# Nanobody replacements against a DUF1659 protein

The target is a DUF1659 domain-containing protein from Lysinibacillus.

Target sequence: MANENFLHATLRLKYVEGYNEQNEPTFTTKSYRNIAKTHSVEDLVAVAQGMASLSSQALAGIEKQETSELT

Starting nanobody, numbered sequentially along its chain: QVQLVESGGGLVQPGGSLRLSCVASGFTSGVANMNWFRQAPGKEREFVAGVLWLTGITYYADSVKGRFTVSRDDAKNTVYLQMNSLKPEDTGVYYCKRDSVRDDDYLWGQGTQVTVSS

A model of the two together, with the target as the first chain:
């Protein structure tokens, strides 16, 4: 019988760094490791938006990456 | 399966208008950064306009600023490009591109032809 064991999660926030000569946005990413499994998507989005409200850069994306082992 | 479908292209006279649509399907939500590119024959694909989904911030190439407007309908997972005051140099195949948070995770539509000639 197969099982999934959560190992860790990372929350990544993508910000607009600037605009190139064609006015296309360029981006930078901030990563927050060791995110607990128990947080809802709604909580993580609220935290990301709260962090973004402290930045002069516009938030362009939010990603959660989870890693698990299968046994 | 995930896909982008452009529509609304056609033949129009200089000074005319067209509205392009890009429908995203196969996603739980169509939320992502959506961009319009165009390619004239024998030229490289060039950026036209786009929108950041989370904030609604729009941005435009200098050649189209003031003439083109990006808008979206979240309920329909659709992004629009309203093209006004069209010029012959606007002729080309228009593509929508969906970008995720990851740099290497993007999707292109098949394109829709826009021809501006008298």
């Amino acid at each position: 019988m197969a099982n999934e064991n959560f190992l860790h999660a990372t929350l990544r926030l993508k910000y607009v760094e600037g605009y190139n000569e064609q006015n296309e946005p360029t981006f930078t990413t901030k990563s927050y490791r060791n995110i607990a499994k128990t947080h809802s998507v709604e909580d993580l989005v609220a935290v990301a938006q709260g962090m973004a409200s402290l930045s002069s850069q516009a938030l362009a994306g939010i990603e959660k990456q989870e890693t698990s082992e299968l046994t | 399966q995930v896909q982008l479908v452009e529509s609304g292209g056609g033949l129009v006279q200089p000074g005319g208008s067209l509205r392009l649509s890009c429908v995203a399907s196969g996603f739980t939500s169509g939320v992502a950064n959506m961009n319009w590119f165009r390619q004239a024959p024998g030229k490289e694909r060039e950026f036209v306009a786009g929108v950041l989904w989370l904030t609604g911030i729009t941005y435009y190439a200098d050649s189209v600023k003031g003439r083109f407007t990006v808008s979206r309908d979240d309920a329909k997972n659709t992004v629009y490009l309203q093209m006004n005051s069209l010029k012959p140099e606007d002729t080309g195949v228009y593509y929508c591109k969906r970008d995720s948070v990851r740099d290497d995770d993007y999707l292109w539509g098949q394109g829709t032809q826009v021809t501006v000639s008298s």

All structures and outcomes here are computed, not measured.

## Glutamine in place of Leu52, tyrosine in place of Leu54, valine in place of Tyr59

The starting nanobody is the first working design, and all three replacements fall in its CDR2 loop. Leu52 rests against target Phe27 and Ala60, Leu54 against target Leu59 through Ile62, and Tyr59 against target Tyr19 and Pro25.

Predicted affinity is severely compromised, and the variant is dropped. No reliable complex emerges, perhaps because three largely nonpolar contacts are disturbed at once.

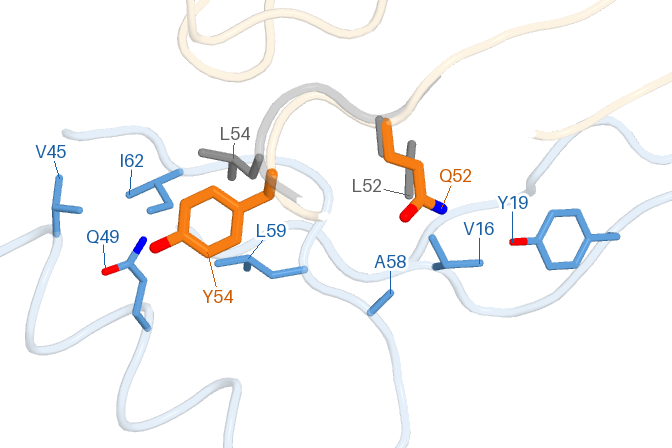
The Gln52 and Tyr54 replacements overlaid near target Val16, Leu59 and Ile62, with old side chains gray, new ones orange and target residues blue. Each close-up shows one of several predicted models, with close polar atoms joined by dashes; the description keeps to bonds found in a majority of the models.

## Arginine in place of Leu52, tyrosine in place of Leu54, lysine in place of Tyr59

The same binder residues change, again those covering target Phe27, Leu59 through Ile62, Tyr19 and Pro25.

With these replacements, modelled binding is much weaker than for the working design, which stays. The pose is uncertain. Burying charged groups against nonpolar surface costs them their hydration, a plausible penalty here.

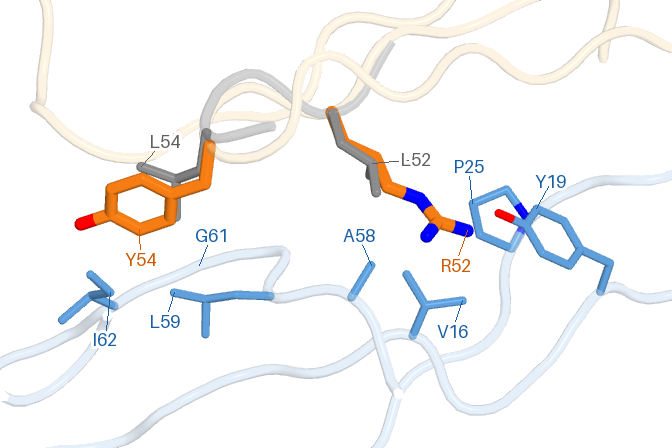
The Arg52 and Tyr54 replacements overlaid near target Val16, Pro25 and Leu59.

## Glycine in place of Leu54, isoleucine in place of Val101

Binder Leu54 covers target Leu59 through Ile62. Val101, in CDR3, touches target Lys14 and Gly61 through Glu63, and has a backbone hydrogen bond to that lysine.

Taken together, the replacements appear to disfavor predicted binding strongly and are discarded. No dependable pose remains. Glycine removes a whole packing side chain, though isoleucine's added bulk may also matter.

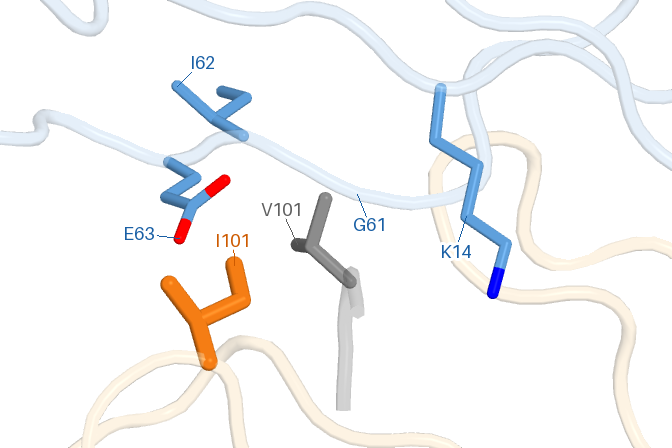
The Ile101 replacement overlaid near target Lys14, Ile62 and Glu63.

## Glutamine in place of Leu52, histidine in place of Asp103

Binder Leu52 lies against target Phe27 and Ala60, while Asp103 only grazes target Lys14.

The computed verdict is very unfavorable, so neither is kept. The binder has no clear placement. A polar amide may suit the nonpolar patch poorly, and histidine removes a negative charge near the target lysine.

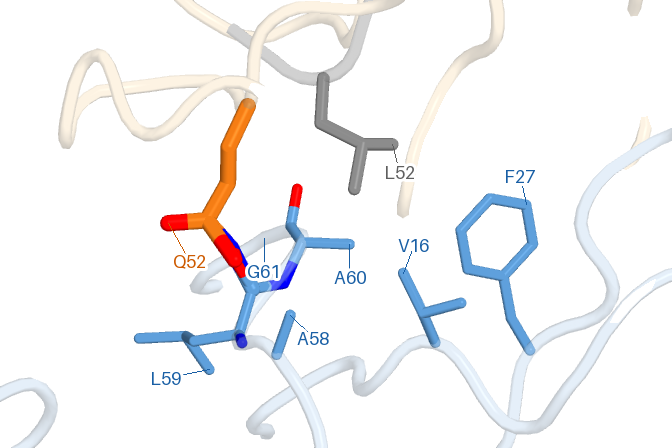
The Gln52 replacement near target Val16, Phe27 and Ala60.

## Aspartate in place of Asn33, arginine in place of Tyr59

Binder Asn33, in CDR1, hydrogen-bonds to the backbone of target Ala60. Binder Tyr59 meets target Tyr19 and Pro25.

Predicted affinity falls sharply, and the working design stands. The complex is poorly defined. Aspartate lacks asparagine's side-chain hydrogen-bond donor, and arginine gives up an aromatic ring; either could be costly.

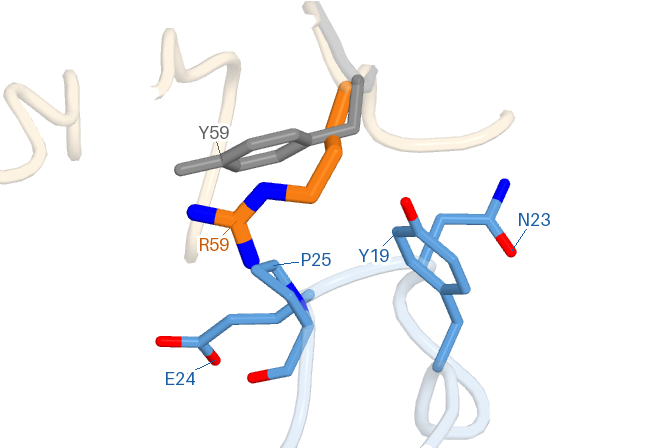
The Arg59 replacement overlaid near target Tyr19 and Pro25.

## Methionine in place of Leu52, glutamate in place of Tyr59

These binder positions contact target Phe27 and Ala60, and target Tyr19 and Pro25, respectively.

With this pair, expected binding is far weaker, and the variant is set aside. No trustworthy pose forms. Methionine stays nonpolar, so exchanging a ring for a charge seems the likelier problem, although the two are not separated.

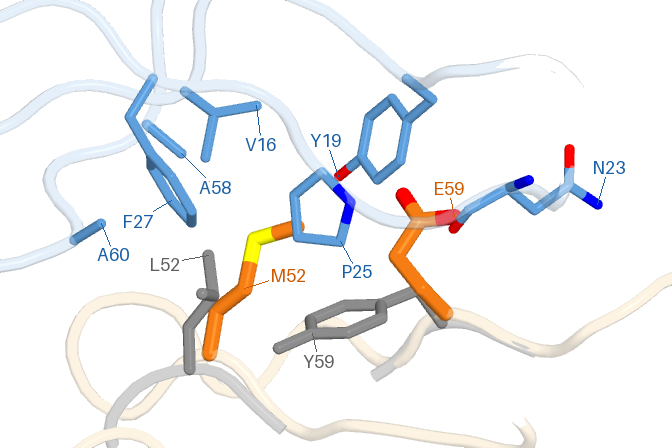
The Met52 and Glu59 replacements overlaid near target Tyr19, Pro25 and Phe27.

## Glycine in place of Thr55, proline in place of Asp103

Both binder residues are peripheral: Thr55 brushes target Leu59, and Asp103 brushes target Lys14.

Together, the replacements appear to disfavor modelled binding heavily and are dropped. The pose becomes unreliable, which such light contacts do not explain. Proline restricts backbone geometry and might distort CDR3.

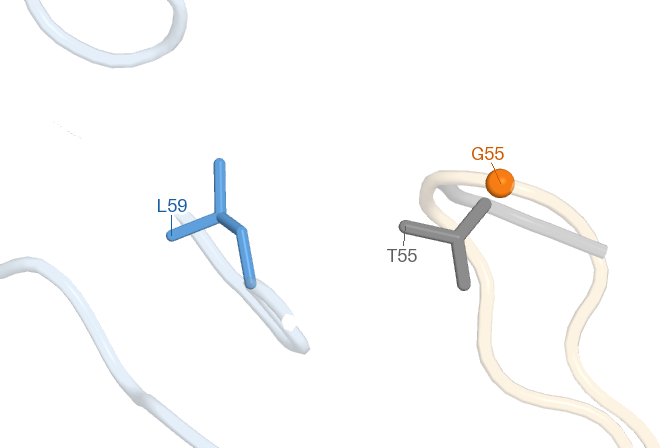
The Gly55 replacement overlaid near target Leu59.

## Histidine in place of Leu54, asparagine in place of Arg102

Binder Leu54 lies along target Leu59 through Ile62, and Arg102 leans on target Glu63.

The predicted verdict is strongly unfavorable, leaving the working design unchanged. No convincing complex results. The variant may suffer from a more polar residue at 54, the loss of positive charge beside the target glutamate, or both.

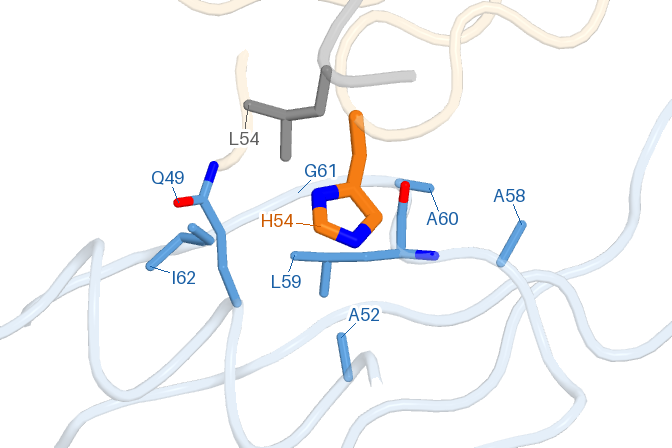
The His54 replacement overlaid near target Leu59, Ala60 and Ile62.

## Valine in place of Leu52, glutamine in place of Asp99, phenylalanine in place of Val101

Binder Leu52 touches target Phe27 and Ala60, and Asp99 has no steady partner. Val101 contacts target Lys14 and Gly61 through Glu63.

Predicted affinity is improved, and this variant becomes the working design. Phe101 retains valine's contacts and backbone hydrogen bond while also reaching target Arg12, Leu13 and Thr29. Val52 touches only target Ala60, and Gln99 grazes target Lys14. Binder Asn33 now meets target Phe27, while binder Leu54 loses target Gly61 and Ile62. The ring's broader coverage is a likely benefit, but no replacement is isolated.

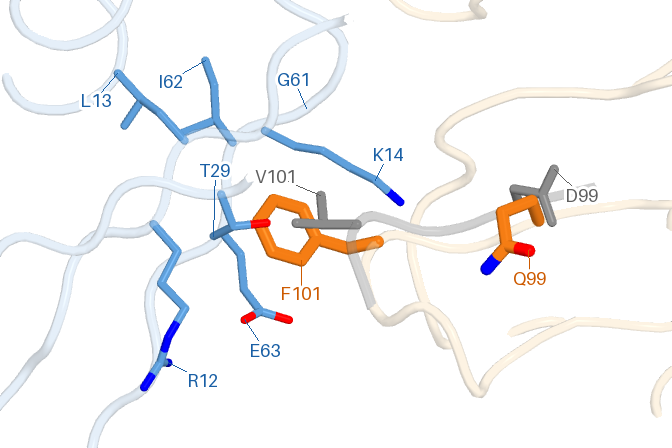
The Phe101 and Gln99 replacements near target Arg12, Lys14 and Glu63.

## Alanine in place of Asn33, glycine in place of Thr55

Binder Asn33 now sits against target Phe27, and Thr55 has only a light contact with target Leu59.

With both replacements, predicted binding is stronger, and they enter the working design. The pose shifts: Ala33 meets target Pro25, and Gly55 has no steady contact. Binder Ala32 gains target Phe27, and Val52 gains target Val16 and Pro25. The binder framework loses hydrogen bonds from Tyr60 and Asp62 to target Asn23, and Phe47's contact with target Glu24. New nonpolar packing may outweigh those losses. Gly55 also appeared in the discarded Pro103 variant, so it is tolerated at least in this setting.

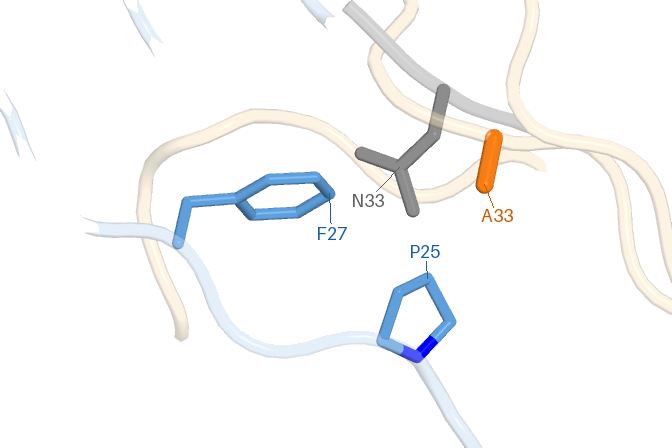
The Ala33 replacement near target Pro25 and Phe27.

## Isoleucine in place of Ala32, leucine in place of Asn35, histidine in place of Phe101

In the shifted pose, binder Ala32 touches target Phe27, and Asn35 hydrogen-bonds to target Glu24. Phe101 covers target Lys14, Phe27, Ala60 and Gly61.

Taken together, these replacements appear to disfavor computed binding greatly and are discarded. No clear pose survives. Leucine cannot supply the side-chain hydrogen bond, and histidine is smaller and more polar than phenylalanine; both may contribute.

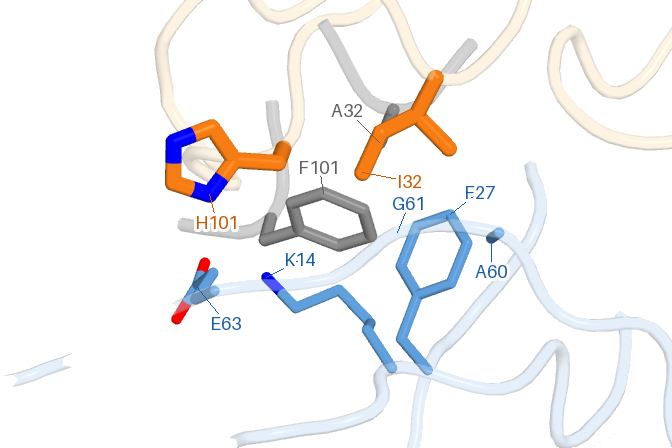
The His101 and Ile32 replacements near target Lys14, Phe27 and Ala60.

## Glutamine in place of Lys97, leucine in place of Phe101

Binder Lys97 forms a salt bridge with target Glu24, while Phe101 spans target Lys14, Phe27, Ala60 and Gly61.

The modelled verdict is very unfavorable, and the working design stays. The binder's position is uncertain. Losing a charge pair and a broad ring together could account for this.

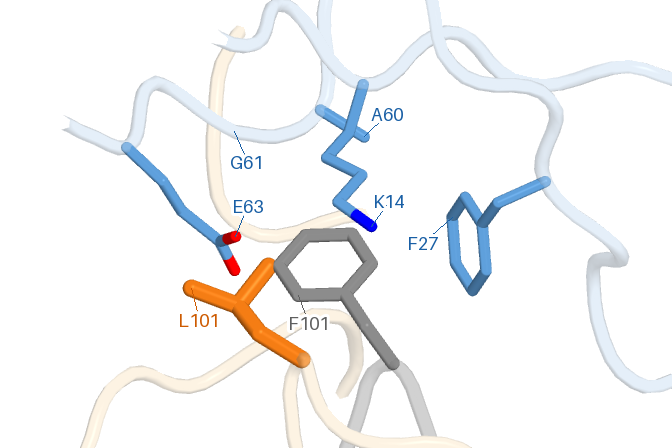
The Leu101 replacement overlaid near target Lys14, Phe27 and Gly61.

## Valine in place of Ala33, isoleucine in place of Gln99

Both binder residues touch target Pro25, and Gln99 also hydrogen-bonds to its backbone.

Predicted affinity is badly compromised, so neither is retained. There is no dependable complex. Isoleucine has no polar side-chain group for that bond, and two residues branched close to the backbone may fit awkwardly here.

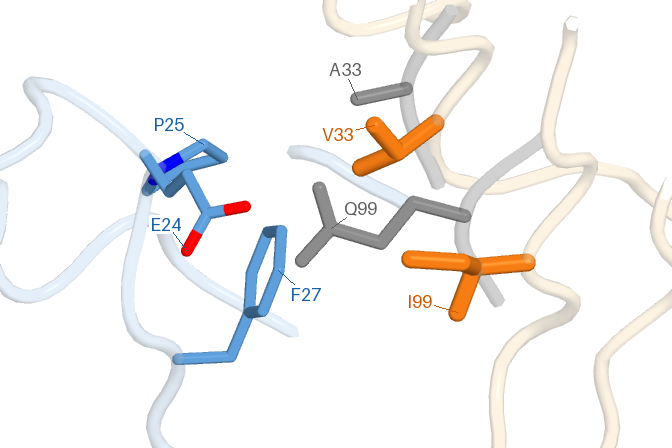
The Ile99 and Val33 replacements near target Glu24, Pro25 and Phe27.

## Glutamate in place of Tyr59, leucine in place of Ser100

Binder Tyr59 contacts target Tyr19 and Pro25, while Ser100 just reaches target Phe27.

With this pair, expected binding is much weaker, and the variant is dropped. Glu59 keeps target Tyr19 but loses Pro25, and Leu100 finds no steady partner. Aromatic rings stack well against proline, so losing that contact is a plausible cause.

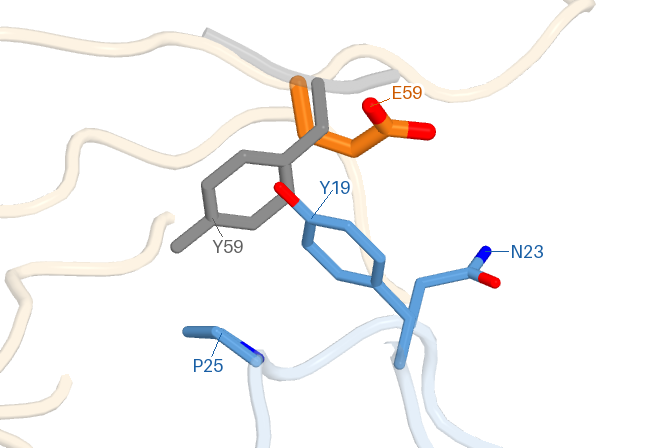
The Glu59 replacement near target Tyr19 and Pro25.

## Phenylalanine in place of Val52, valine in place of Phe101

Binder Val52 nestles among target Val16, Pro25 and Ala60. Phe101 covers target Lys14, Phe27, Ala60 and Gly61.

Together, the replacements appear to disfavor predicted binding strongly and are discarded. No reliable pose emerges. A ring may crowd position 52, while valine leaves less surface at 101.

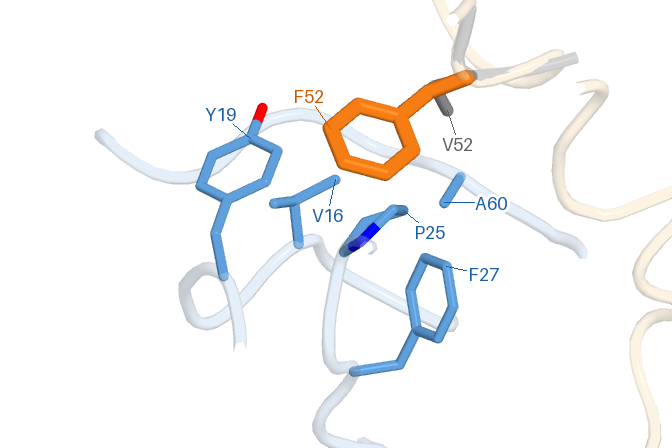
The Phe52 replacement overlaid near target Val16, Pro25 and Ala60.

## Leucine in place of Val52, valine in place of Phe101

Both binder positions revert to their starting residues. Val52 currently touches target Val16, Pro25 and Ala60, and Phe101 touches target Lys14, Phe27, Ala60 and Gly61.

The computed verdict is strongly unfavorable, and the working design stands. Leu52 loses target Ala60, Val101 retains only target Lys14 and Phe27, and binder Ile57 loses target Ala58. The binder seems to withdraw from that target segment. This supports keeping Val52 and Phe101 together without showing which matters more.

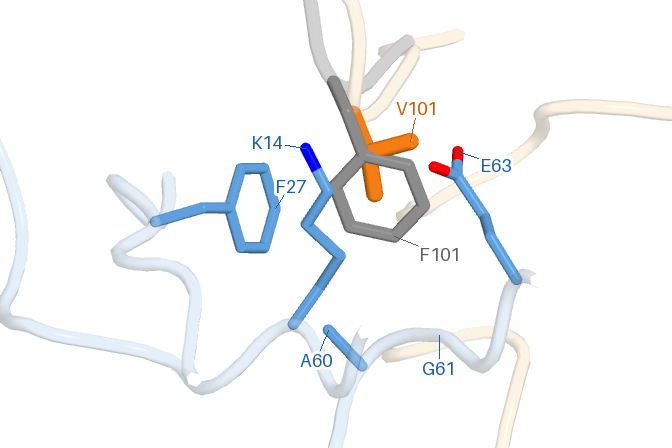
The Val101 replacement near target Lys14, Phe27 and Ala60.

## Leucine in place of Ala32, leucine in place of Ala33

These small CDR1 residues touch target Phe27 and Pro25, respectively.

Predicted affinity is improved, and the variant becomes the working design. Leu32 reaches target Lys14, Phe27 and Ala60, while Leu33 spans target Pro25 and Phe27. The pose shifts again, restoring the hydrogen bonds from binder Tyr60 and Asp62 to target Asn23. Binder Phe47 moves from target Asn23 to Glu24, binder Phe37 loses that glutamate, and Val52 loses target Val16. The leucines probably fill space around the target's aromatic ring that the alanines left open.

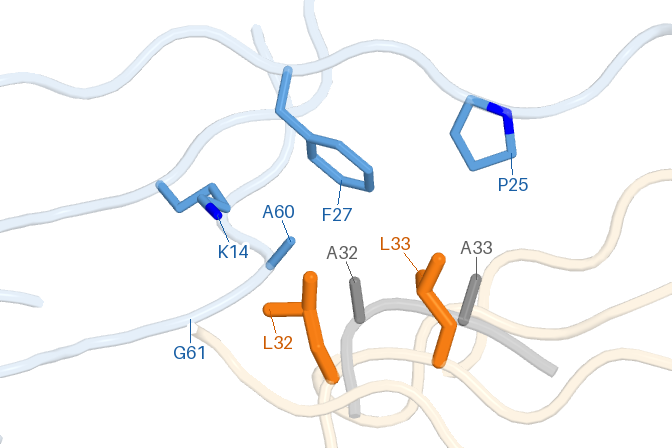
The Leu32 and Leu33 replacements near target Lys14, Pro25 and Phe27.

## Methionine in place of Tyr59, lysine in place of Phe101

Binder Tyr59 still meets target Tyr19 and Pro25. Phe101 now contacts target Arg12, Lys14 and Gly61 through Glu63, with a backbone hydrogen bond to the lysine.

With these replacements, modelled binding is far weaker, and neither is kept. The pose is unresolved. Two aromatic surfaces disappear, and the new lysine may be repelled by target Arg12 and Lys14.

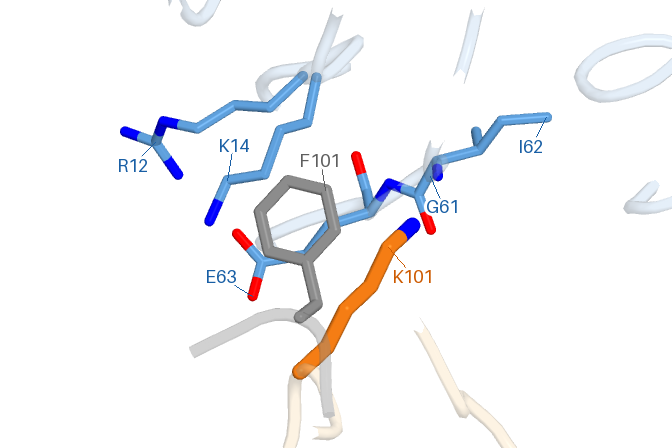
The Lys101 replacement overlaid near target Arg12, Lys14 and Glu63.

## The final design

The best design carries Leu32, Leu33, Val52, Gly55, Gln99 and Phe101. It is predicted to bind far better than the starting nanobody, with a confidently modelled interface.

Final sequence: QVQLVESGGGLVQPGGSLRLSCVASGFTSGVLLMNWFRQAPGKEREFVAGVVWLGGITYYADSVKGRFTVSRDDAKNTVYLQMNSLKPEDTGVYYCKRQSFRDDDYLWGQGTQVTVSS

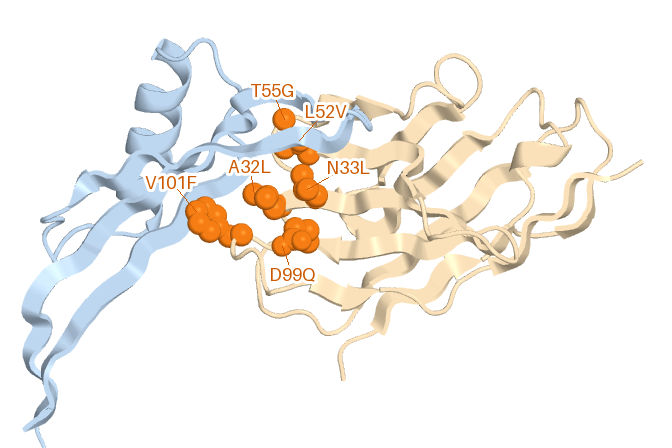
The whole final complex, with the target pale blue, the binder pale orange and side chains that differ from the start as orange spheres.

## What this target wants from a binder

The predictions favor nonpolar coverage of target Pro25, Phe27, Leu59 and Ala60, supplied by leucines at binder positions 32, 33 and 54 and a compact valine at 52. They also favor two binder aromatics: Tyr59 against target Tyr19 and Pro25, and Phe101 across target Arg12, Lys14 and Gly61 through Glu63.

Polar contacts complete the modelled interface. Target Lys14 takes a backbone hydrogen bond from binder Phe101 and a salt bridge from Asp103. Target Asn23 hydrogen-bonds to binder Asp62 and the Tyr60 backbone, beside binder Phe47's contact with target Glu24.

The predictions argue against polar or charged residues at binder position 52, replacing Leu54 or Tyr59, shrinking or charging Phe101, and removing Asp103. Because every variant combines replacements, these remain inferences about individual positions.